# Reading a nanobody interface on a DUF3617 protein

The target is a DUF3617 family protein from Erythrobacteraceae, or possibly one domain of it: MVRERAVRLAFAAAAAFFAMSWPVAAQAPELAMLDQLDKGNWQLRLRTDGSQRSICVRTGRELIQIRHRQSGCSHFVVQDEPNEVTVQYTCRGDGYGRTTIRREGNALVQIRSQGIQGGAPFSLEGEARRTGAC

The starting binder is a nanobody of 118 residues: QVQLVETGGGLVQPGGSLKLSCAASGSPVSSLIMGWYRQAPGKQRELVATMFGPDFTYSEDSVKGRFTISRDNAKNTVYLQMNSLKPEDTAVYYCNAFPQYSPSGNYWGQGTQVTVSS

Predicted structure:
Amino acid sequence: MVRERAVRLAFAAAAAFFAMSWPVAAQAPELAMLDQLDKGNWQLRLRTDGSQRSICVRTGRELIQIRHRQSGCSHFVVQDEPNEVTVQYTCRGDGYGRTTIRREGNALVQIRSQGIQGGAPFSLEGEARRTGAC
Amino acid sequence: QVQLVETGGGLVQPGGSLKLSCAASGSPVSSLIMGWYRQAPGKQRELVATMFGPDFTYSEDSVKGRFTISRDNAKNTVYLQMNSLKPEDTAVYYCNAFPQYSPSGNYWGQGTQVTVSS
């Protein structure tokens, strides 16, 4: 009976130590900055060629595969900061892209992306701004 | 400006190996999309393998498992290790560098001939 109480106290102390370490790792949701972006229609203006494109943003992740429109690509988070994220994506058979999104506000981001599409290199740089509802 | 010089091509028997080198100047290879392309007679230039940053590579399915792209940042050089060579690998091999934010495109080397024949 006495040893059961000692064991329970030891477990309580160990649990407190693990709890203090654990919340830091478990409380860091992946790409949280993209979740903060305002939902709706966004206009992407590319500085590289002057073109423009509308994107309906629901999760923020719509801004990652700017050049590759197919589904089924794998994603790897390279950088995950409060105001800047970088995601590498690979579309088997059609290349890859590495996209950096820098938040200037919840309705305004700067986007850079480089990679290979269809065997050809690409590079784009531009600004995306929320313009209204989808 | 980026300049690229390929070396290491030659004649090799089927099943043999070659290692191509691409010496770069003008910019660190670690800051660029680096790639190997090839062009066989009468065919379009095609991607073989590319790399971006310290840890990402991509290879076409036709060479995956046989060819390996790598680099040496101290020498500012990119490599293509080519194993289990086949006659269909016969081509001129070109090194490519695609600088970040370049509006007009790519830098290419002069090419190096690889011939796989008995």
């Amino acid at each position: 009976m006495v040893r059961e109480r000692a064991v329970r106290l030891a477990f309580a102390a160990a649990a407190a130590f693990f709890a203090m370490s654990w919340p830091v790792a478990a409380q860091a949701p992946e790409l949280a900055m993209l979740d903060q972006l305002d939902k709706g229609n966004w206009q992407l203006r590319l500085r590289t060629d002057g073109s423009q494109r509308s994107i309906c943003v629901r999760t923020g992740r719509e801004l990652i595969q700017i050049r590759h429109r197919q589904s089924g690509c794998s994603h790897f988070v390279v950088q995950d900061e409060p105001n800047e994220v970088t995601v590498q994506y690979t579309c088997r058979g059609d290349g890859y892209g590495r996209t950096t999104i820098r938040r200037e506000g919840n309705a305004l981001v700067q986007i850079r992306s480089q990679g290979i599409q269809g065997g050809a290199p690409f590079s784009l740089e531009g600004e995306a701004r929320r313009t209204g509802a989808c | 400006q980026v300049q690229l010089v390929e070396t290491g091509g030659g004649l090799v028997q089927p099943g043999g190996s070659l290692k191509l080198s691409c010496a770069a100047s003008g910019s660190p290879v670690s800051s660029l999309i680096m790639g190997w392309y090839r062009q066989a007679p009468g065919k379009q230039r095609e991607l073989v393998a590319t790399m971006f940053g310290p840890d990402f590579t991509y290879s076409e399915d036709s060479v995956k498992g046989r060819f390996t792209i790598s680099r040496d940042n101290a020498k500012n050089t990119v490599y293509l290790q080519m194993n289990s060579l086949k006659p269909e690998d016969t081509a001129v091999y070109y090194c490519n560098a695609f600088p970040q934010y370049s509006p007009s495109g790519n830098y290419w080397g002069q090419g190096t001939q690889v011939t796989v024949s008995s």

The site lies mostly on the target's strands. The binder's CDR2 loop covers target Tyr96 and its neighbours, CDR1 touches target Gln114, and CDR3 meets target Arg112 and the stretch from Pro121 to Ser123. Numbering runs sequentially along each chain, without an antibody scheme.

Every structure and binding outcome here is a computational estimate, and none has been measured. Each round mutates the parent, meaning the best design so far, and is judged against it.

## The aromatic side chains of CDR2 and CDR3

Round 1. How would binding shift if the binder took on Phe52Tyr/Gln100Leu?

Prediction: It would likely weaken sharply. In the parent, binder Phe52 rests against target Tyr96, Arg98 and Gln114, while binder Gln100 only grazes Gln114. The mutations add a hydroxyl to the ring and exchange an amide for a hydrocarbon. The variant cannot be placed reliably on the target, so contacts cannot tell us which change hurts. The parent stays.

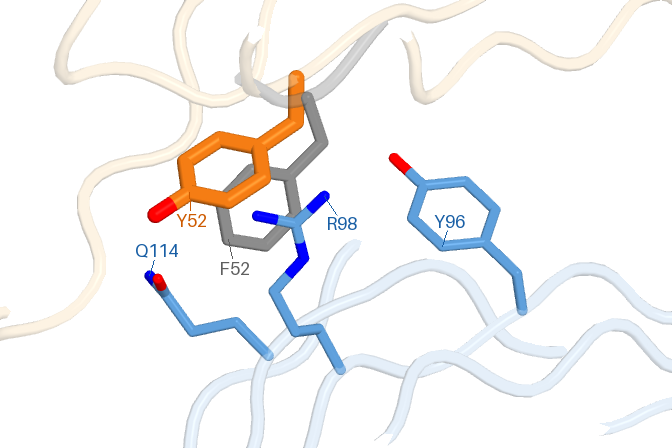
Phe52Tyr, with the variant laid onto the parent's pose, shows the old side chain in gray, the new in orange, and target Tyr96, Arg98 and Gln114 in blue. Throughout, dashed lines are the polar contacts of just the one model drawn; the text follows the consensus of the predictions, so the two can differ.

Round 2. After Thr50Trp/Tyr58Ser, does the binder hold the target more or less avidly?

Prediction: Far less avidly, it seems. Binder Thr50 hydrogen-bonds to target Tyr96. Binder Tyr58 lies across target Thr90, Gly95 and Tyr96 and bonds to the backbone at Gly93 and Gly95. Tryptophan may crowd one spot while serine leaves the other bare, but no dependable pose emerges to check this, and the pair is dropped.

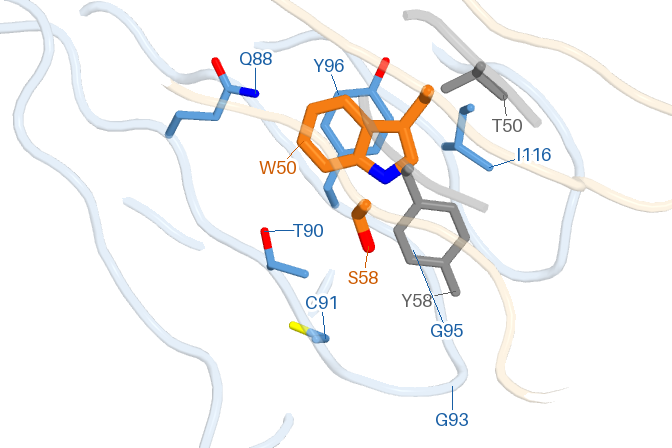
Thr50Trp/Tyr58Ser is shown with target residues including Thr90, Gly95, Tyr96 and Ile116.

Round 3. What is the binding outcome of Ile33Tyr/Tyr58His?

Prediction: A large reduction. Binder Ile33, which leans on target Gln114, becomes bulkier, and histidine at binder position 58 may fall short of the backbone that tyrosine reaches. Both explanations are conjecture, because the variant's placement is uncertain. Neither mutation is kept.

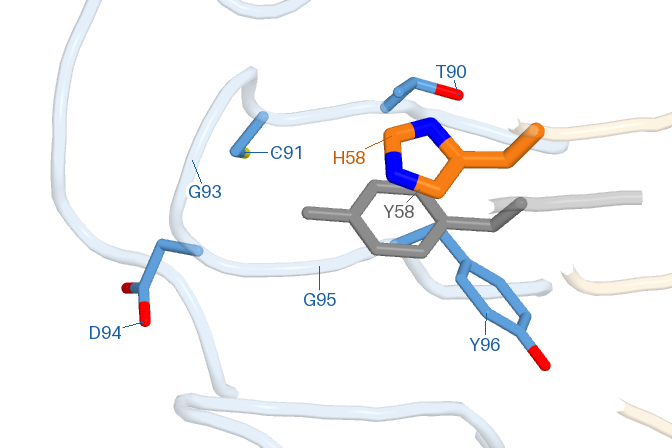
Tyr58His appears beside target Thr90, Gly93, Gly95 and Tyr96.

Round 4. Does Phe98Lys make this binder stickier to the target?

Prediction: No, much less sticky. Binder Phe98 sits against target Pro121, Phe122 and Ser123, and this mutation alone leaves no convincing complex. A flexible, charged lysine is probably a poor substitute for a flat ring beside proline and phenylalanine. The parent stands.

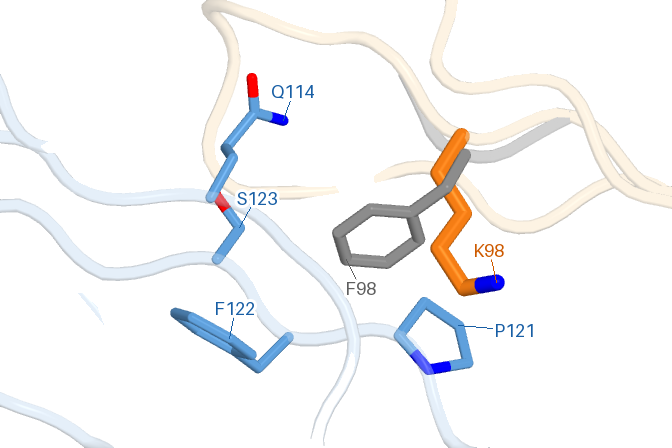
Phe98Lys is laid onto the parent's pose near target Gln114, Pro121, Phe122 and Ser123.

Round 5. How would binding respond to Phe56Ile/Phe98Tyr?

Prediction: It would likely weaken a great deal. Binder Phe56 loses the ring that contacts target Gln88 and Tyr96, while binder position 98 keeps its ring and adds a hydroxyl. With no trustworthy pose, this round cannot separate the two effects. We keep the starting design.

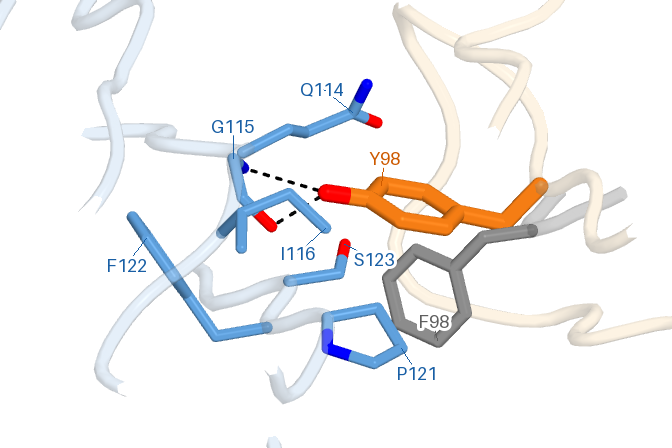
Phe98Tyr is drawn with target Gln114 to Ile116 and Pro121 to Ser123.

Round 6. After Phe52Asp/Phe98Tyr, does the nanobody bind more or less avidly?

Prediction: More avidly, it seems, and this becomes the parent. Where Phe52 offered only packing, binder Asp52 forms a salt bridge with target Arg98 and hydrogen-bonds to Tyr96 and Gln114. Binder Tyr98 preserves the ring's contacts and adds a bond to the backbone of target Ser123. The pose shifts, and the backbone of binder Tyr101 also bonds to that serine.

A carboxylate plausibly suits this polar, positively charged patch, although neither mutation is tested alone. Since Phe98Tyr is accommodated here, the previous round's loss may stem from Phe56Ile or from the different pairing.

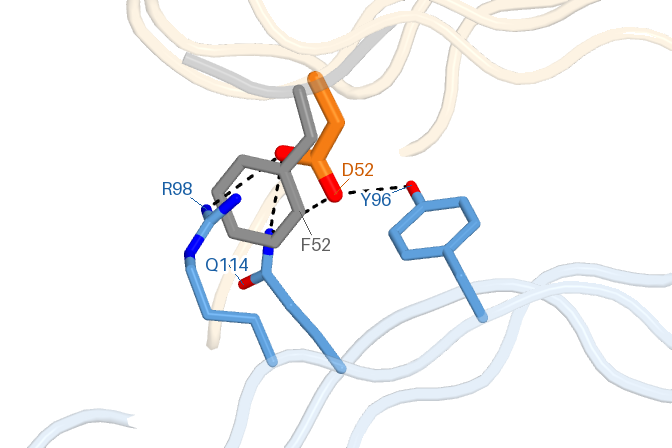
Phe52Asp is shown among target Tyr96, Arg98 and Gln114.

## Along target Pro121 to Ser123 and beside Tyr96

Round 7. What does Tyr98Gln do to binding?

Prediction: It reduces it. Binder Gln98 only brushes the target stretch that tyrosine covered, and the bond to the Ser123 backbone goes. Elsewhere, binder Tyr37 and Asp52 lose bonds to target Gly119 and Gln114, respectively. New bonds from binder Pro99 to target Gln114 and binder Tyr101 to target Arg98 apparently do not compensate. Polarity without a ring seems insufficient here, so Tyr98 stays.

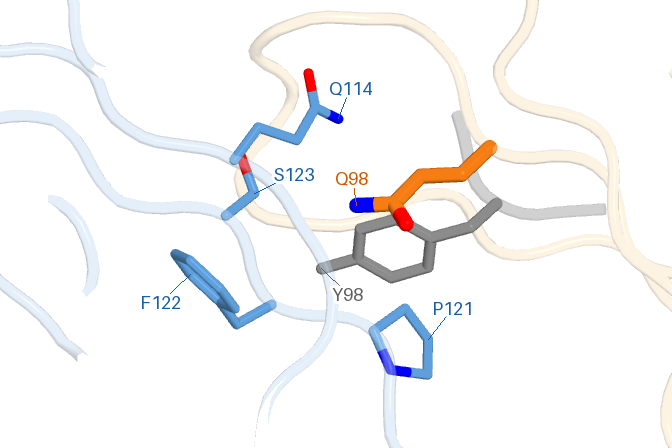
Tyr98Gln appears with target Gln114, Pro121, Phe122 and Ser123.

Round 8. Does Tyr58Trp/Tyr101Phe make the binder stickier?

Prediction: No, far less sticky. Both positions remain aromatic but lose their hydroxyls. In the parent, binder Tyr58 bonds to the backbone of target Gly95, and binder Tyr101 rests on target Arg112. The missing hydroxyls or tryptophan's bulk could be responsible, but the variant finds no clear docking arrangement and is set aside.

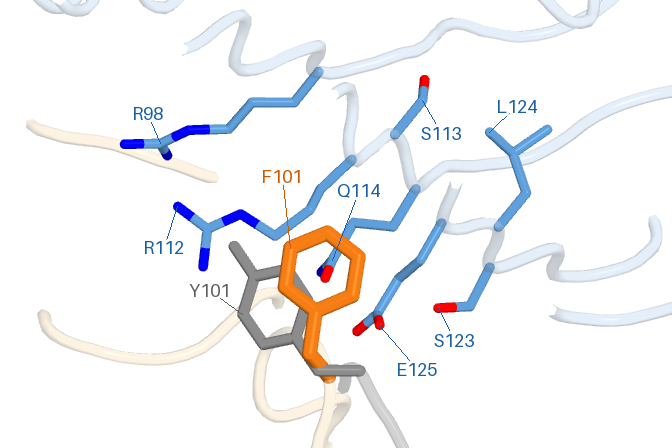
Tyr101Phe is shown with target Arg98, Arg112 to Gln114 and Ser123 to Glu125.

Round 9. How would binding shift with Phe56Tyr/Tyr98Ile?

Prediction: It would probably fall steeply. Binder position 56 gains a hydroxyl near target Gln88 and Tyr96, while binder position 98 gives up the ring and hydroxyl that engage target Pro121 to Ser123. The latter echoes the lysine and glutamine results, though paired mutations and an unresolved pose leave the cause open. The parent is unchanged.

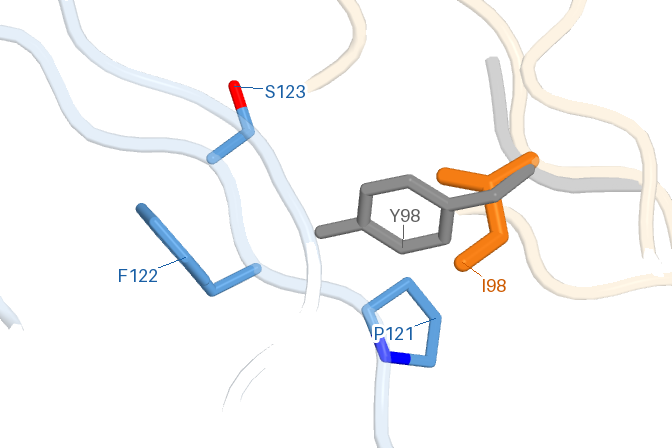
Tyr98Ile is laid onto the parent's pose beside target Pro121, Phe122 and Ser123.

## CDR2 and the strand bearing target Arg98

Round 10. After Gly53Ser/Asn106Ser, is the target bound more or less avidly?

Prediction: Far more avidly, it seems, and both mutations carry forward. Binder Gly53 scarcely reaches target Arg98, whereas Ser53 hydrogen-bonds to it through both backbone and side chain. Arginine can donate to several oxygens at once, which suits a serine next to binder Asp52. Binder position 106 merely skims target Pro121 before and after. The contacts point toward Ser53, but its contribution is not isolated.

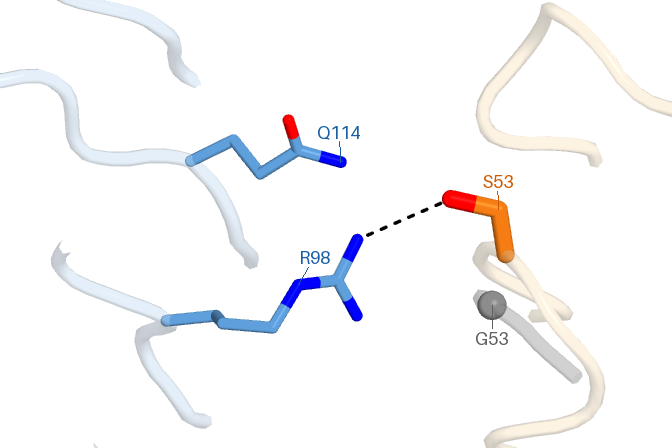
Gly53Ser is drawn beside target Arg98 and Gln114.

Round 11. What is the binding outcome of Asp52Trp/Tyr98Met?

Prediction: A large reduction. Binder Trp52 lies against target Arg98 and Gln114 without aspartate's salt bridge or hydrogen bonds, and binder Met98 retains only the contact with target Pro121. The pose moves, and binder Ser53 loses its bonds to target Arg98. Some bonds form elsewhere, but bulk appears to be a poor trade for the polar network. The parent stays.

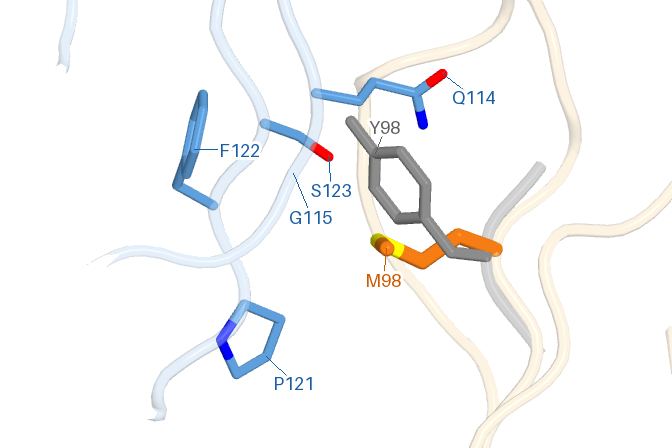
Tyr98Met, with the parent laid onto the new pose, is shown near target Gln114, Gly115 and Pro121 to Ser123.

Round 12. Does Ser53Met/Tyr58Val give a stickier binder?

Prediction: No, a much less sticky one. Methionine lacks the hydroxyl that binder Ser53 offers target Arg98, and valine has neither the reach nor the hydroxyl that binder Tyr58 brings to target Gly95. Either loss could matter, but the modelled complex is too uncertain to read. Both mutations are discarded.

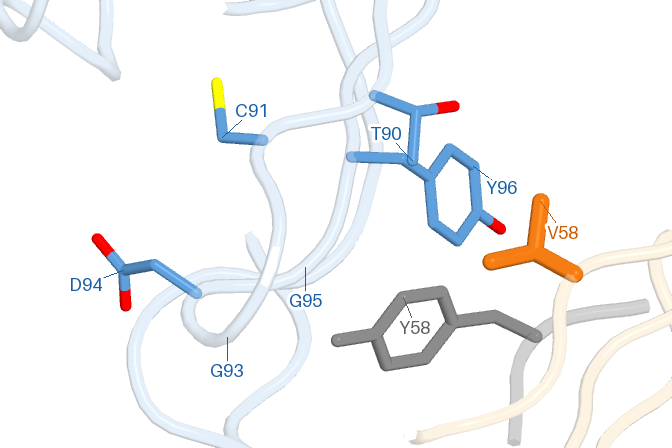
Tyr58Val appears with target Thr90, Cys91 and Gly93 to Tyr96.

Round 13. How would binding change if the binder took on Ser53Val/Tyr58Ile?

Prediction: It would likely weaken greatly. Binder Val53 keeps the backbone bond to target Arg98 but loses the side-chain bond. Binder Ile58 still touches target Tyr96, yet gives up Thr90 and Gly95, including the bond to the glycine backbone. Branched hydrocarbons seem to do only part of the job at these positions, and the parent remains.

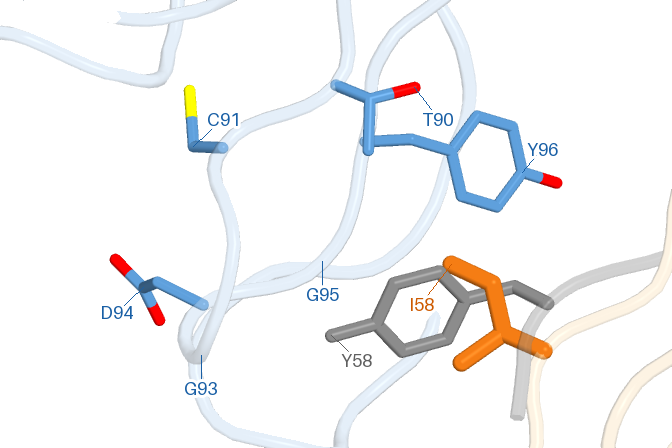
Tyr58Ile is shown near target Thr90, Gly95, Tyr96 and their neighbours.

## Around target Gln114

Round 14. After Gln100Ala, does the nanobody bind more or less avidly?

Prediction: More avidly, it seems, making this the parent. Binder Gln100 contacts target Gln114 and Ser123, and alanine keeps only the former. Next door, however, binder Tyr101 now settles against target Ser113 and Gln114 and hydrogen-bonds to the Ser113 backbone. Trimming one side chain probably lets its neighbour fit more closely.

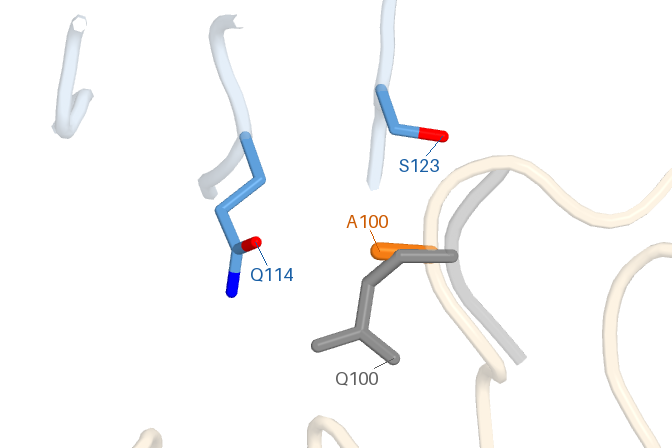
Gln100Ala is drawn with target Gln114 and Ser123.

Round 15. What happens to binding with Ile33Ser/Asp52Tyr?

Prediction: A large reduction. Serine at binder position 33 offers target Gln114 less surface, and tyrosine at binder position 52 removes the charge that pairs with target Arg98. No credible pose results, so the blame cannot be divided, and the parent is retained.

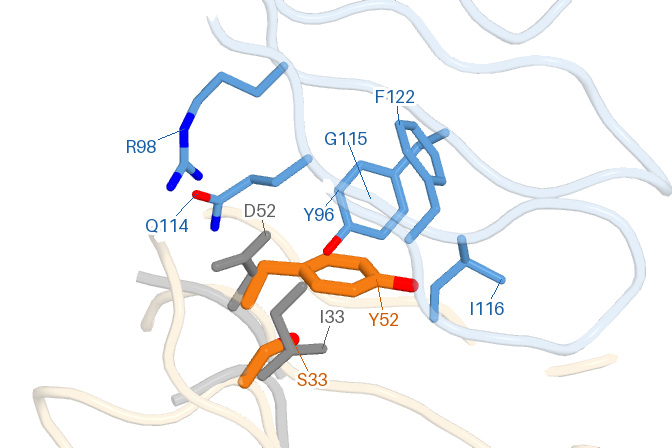
Ile33Ser/Asp52Tyr is laid onto the parent's pose among target residues including Tyr96, Arg98, Gln114 and Phe122.

## The whole interface

The best design carries Phe52Asp/Gly53Ser/Phe98Tyr/Gln100Ala/Asn106Ser. Its interface is modelled with confidence, and it is predicted to bind far better than the starting nanobody.

Its sequence is: QVQLVETGGGLVQPGGSLKLSCAASGSPVSSLIMGWYRQAPGKQRELVATMDSPDFTYSEDSVKGRFTISRDNAKNTVYLQMNSLKPEDTAVYYCNAYPAYSPSGSYWGQGTQVTVSS

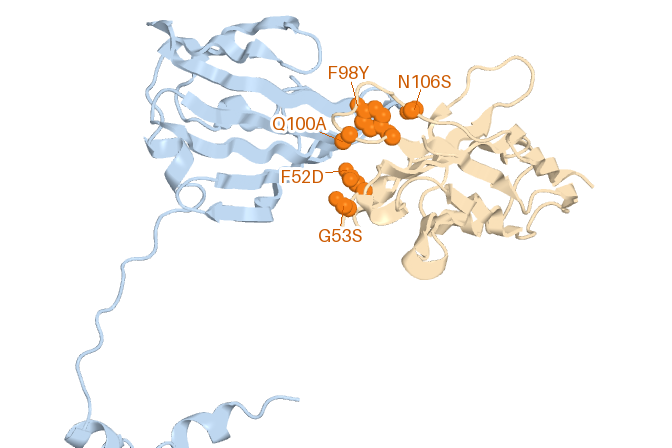
The final complex shows the target in pale blue and the binder in pale orange, with side chains that differ from the start as orange spheres.

What, then, does this target want? Around target Arg98, the predictions favor small, oxygen-bearing side chains: aspartate at binder position 52 for the salt bridge, and serine at 53 for hydrogen bonds. On either side they favor aromatic rings, with binder Phe56 and Tyr58 against target Tyr96, and binder Tyr98 along target Pro121 to Ser123. Those binder tyrosines combine packing with bonds to the target's backbone.

In CDR3, the predictions also favor a small alanine at 100, which appears to give binder Tyr101 room against the target's strands. Binder Ile33 rests on target Gln114, and framework Tyr37 bonds to the backbone of target Gly119.

The clearest thing to avoid is losing the ring at binder position 98, where single mutations to lysine and glutamine each lower predicted binding. The predictions also disfavor replacing binder Tyr58, putting tyrosine or tryptophan at 52, and making 53 hydrophobic, although those warnings all rest on paired mutations.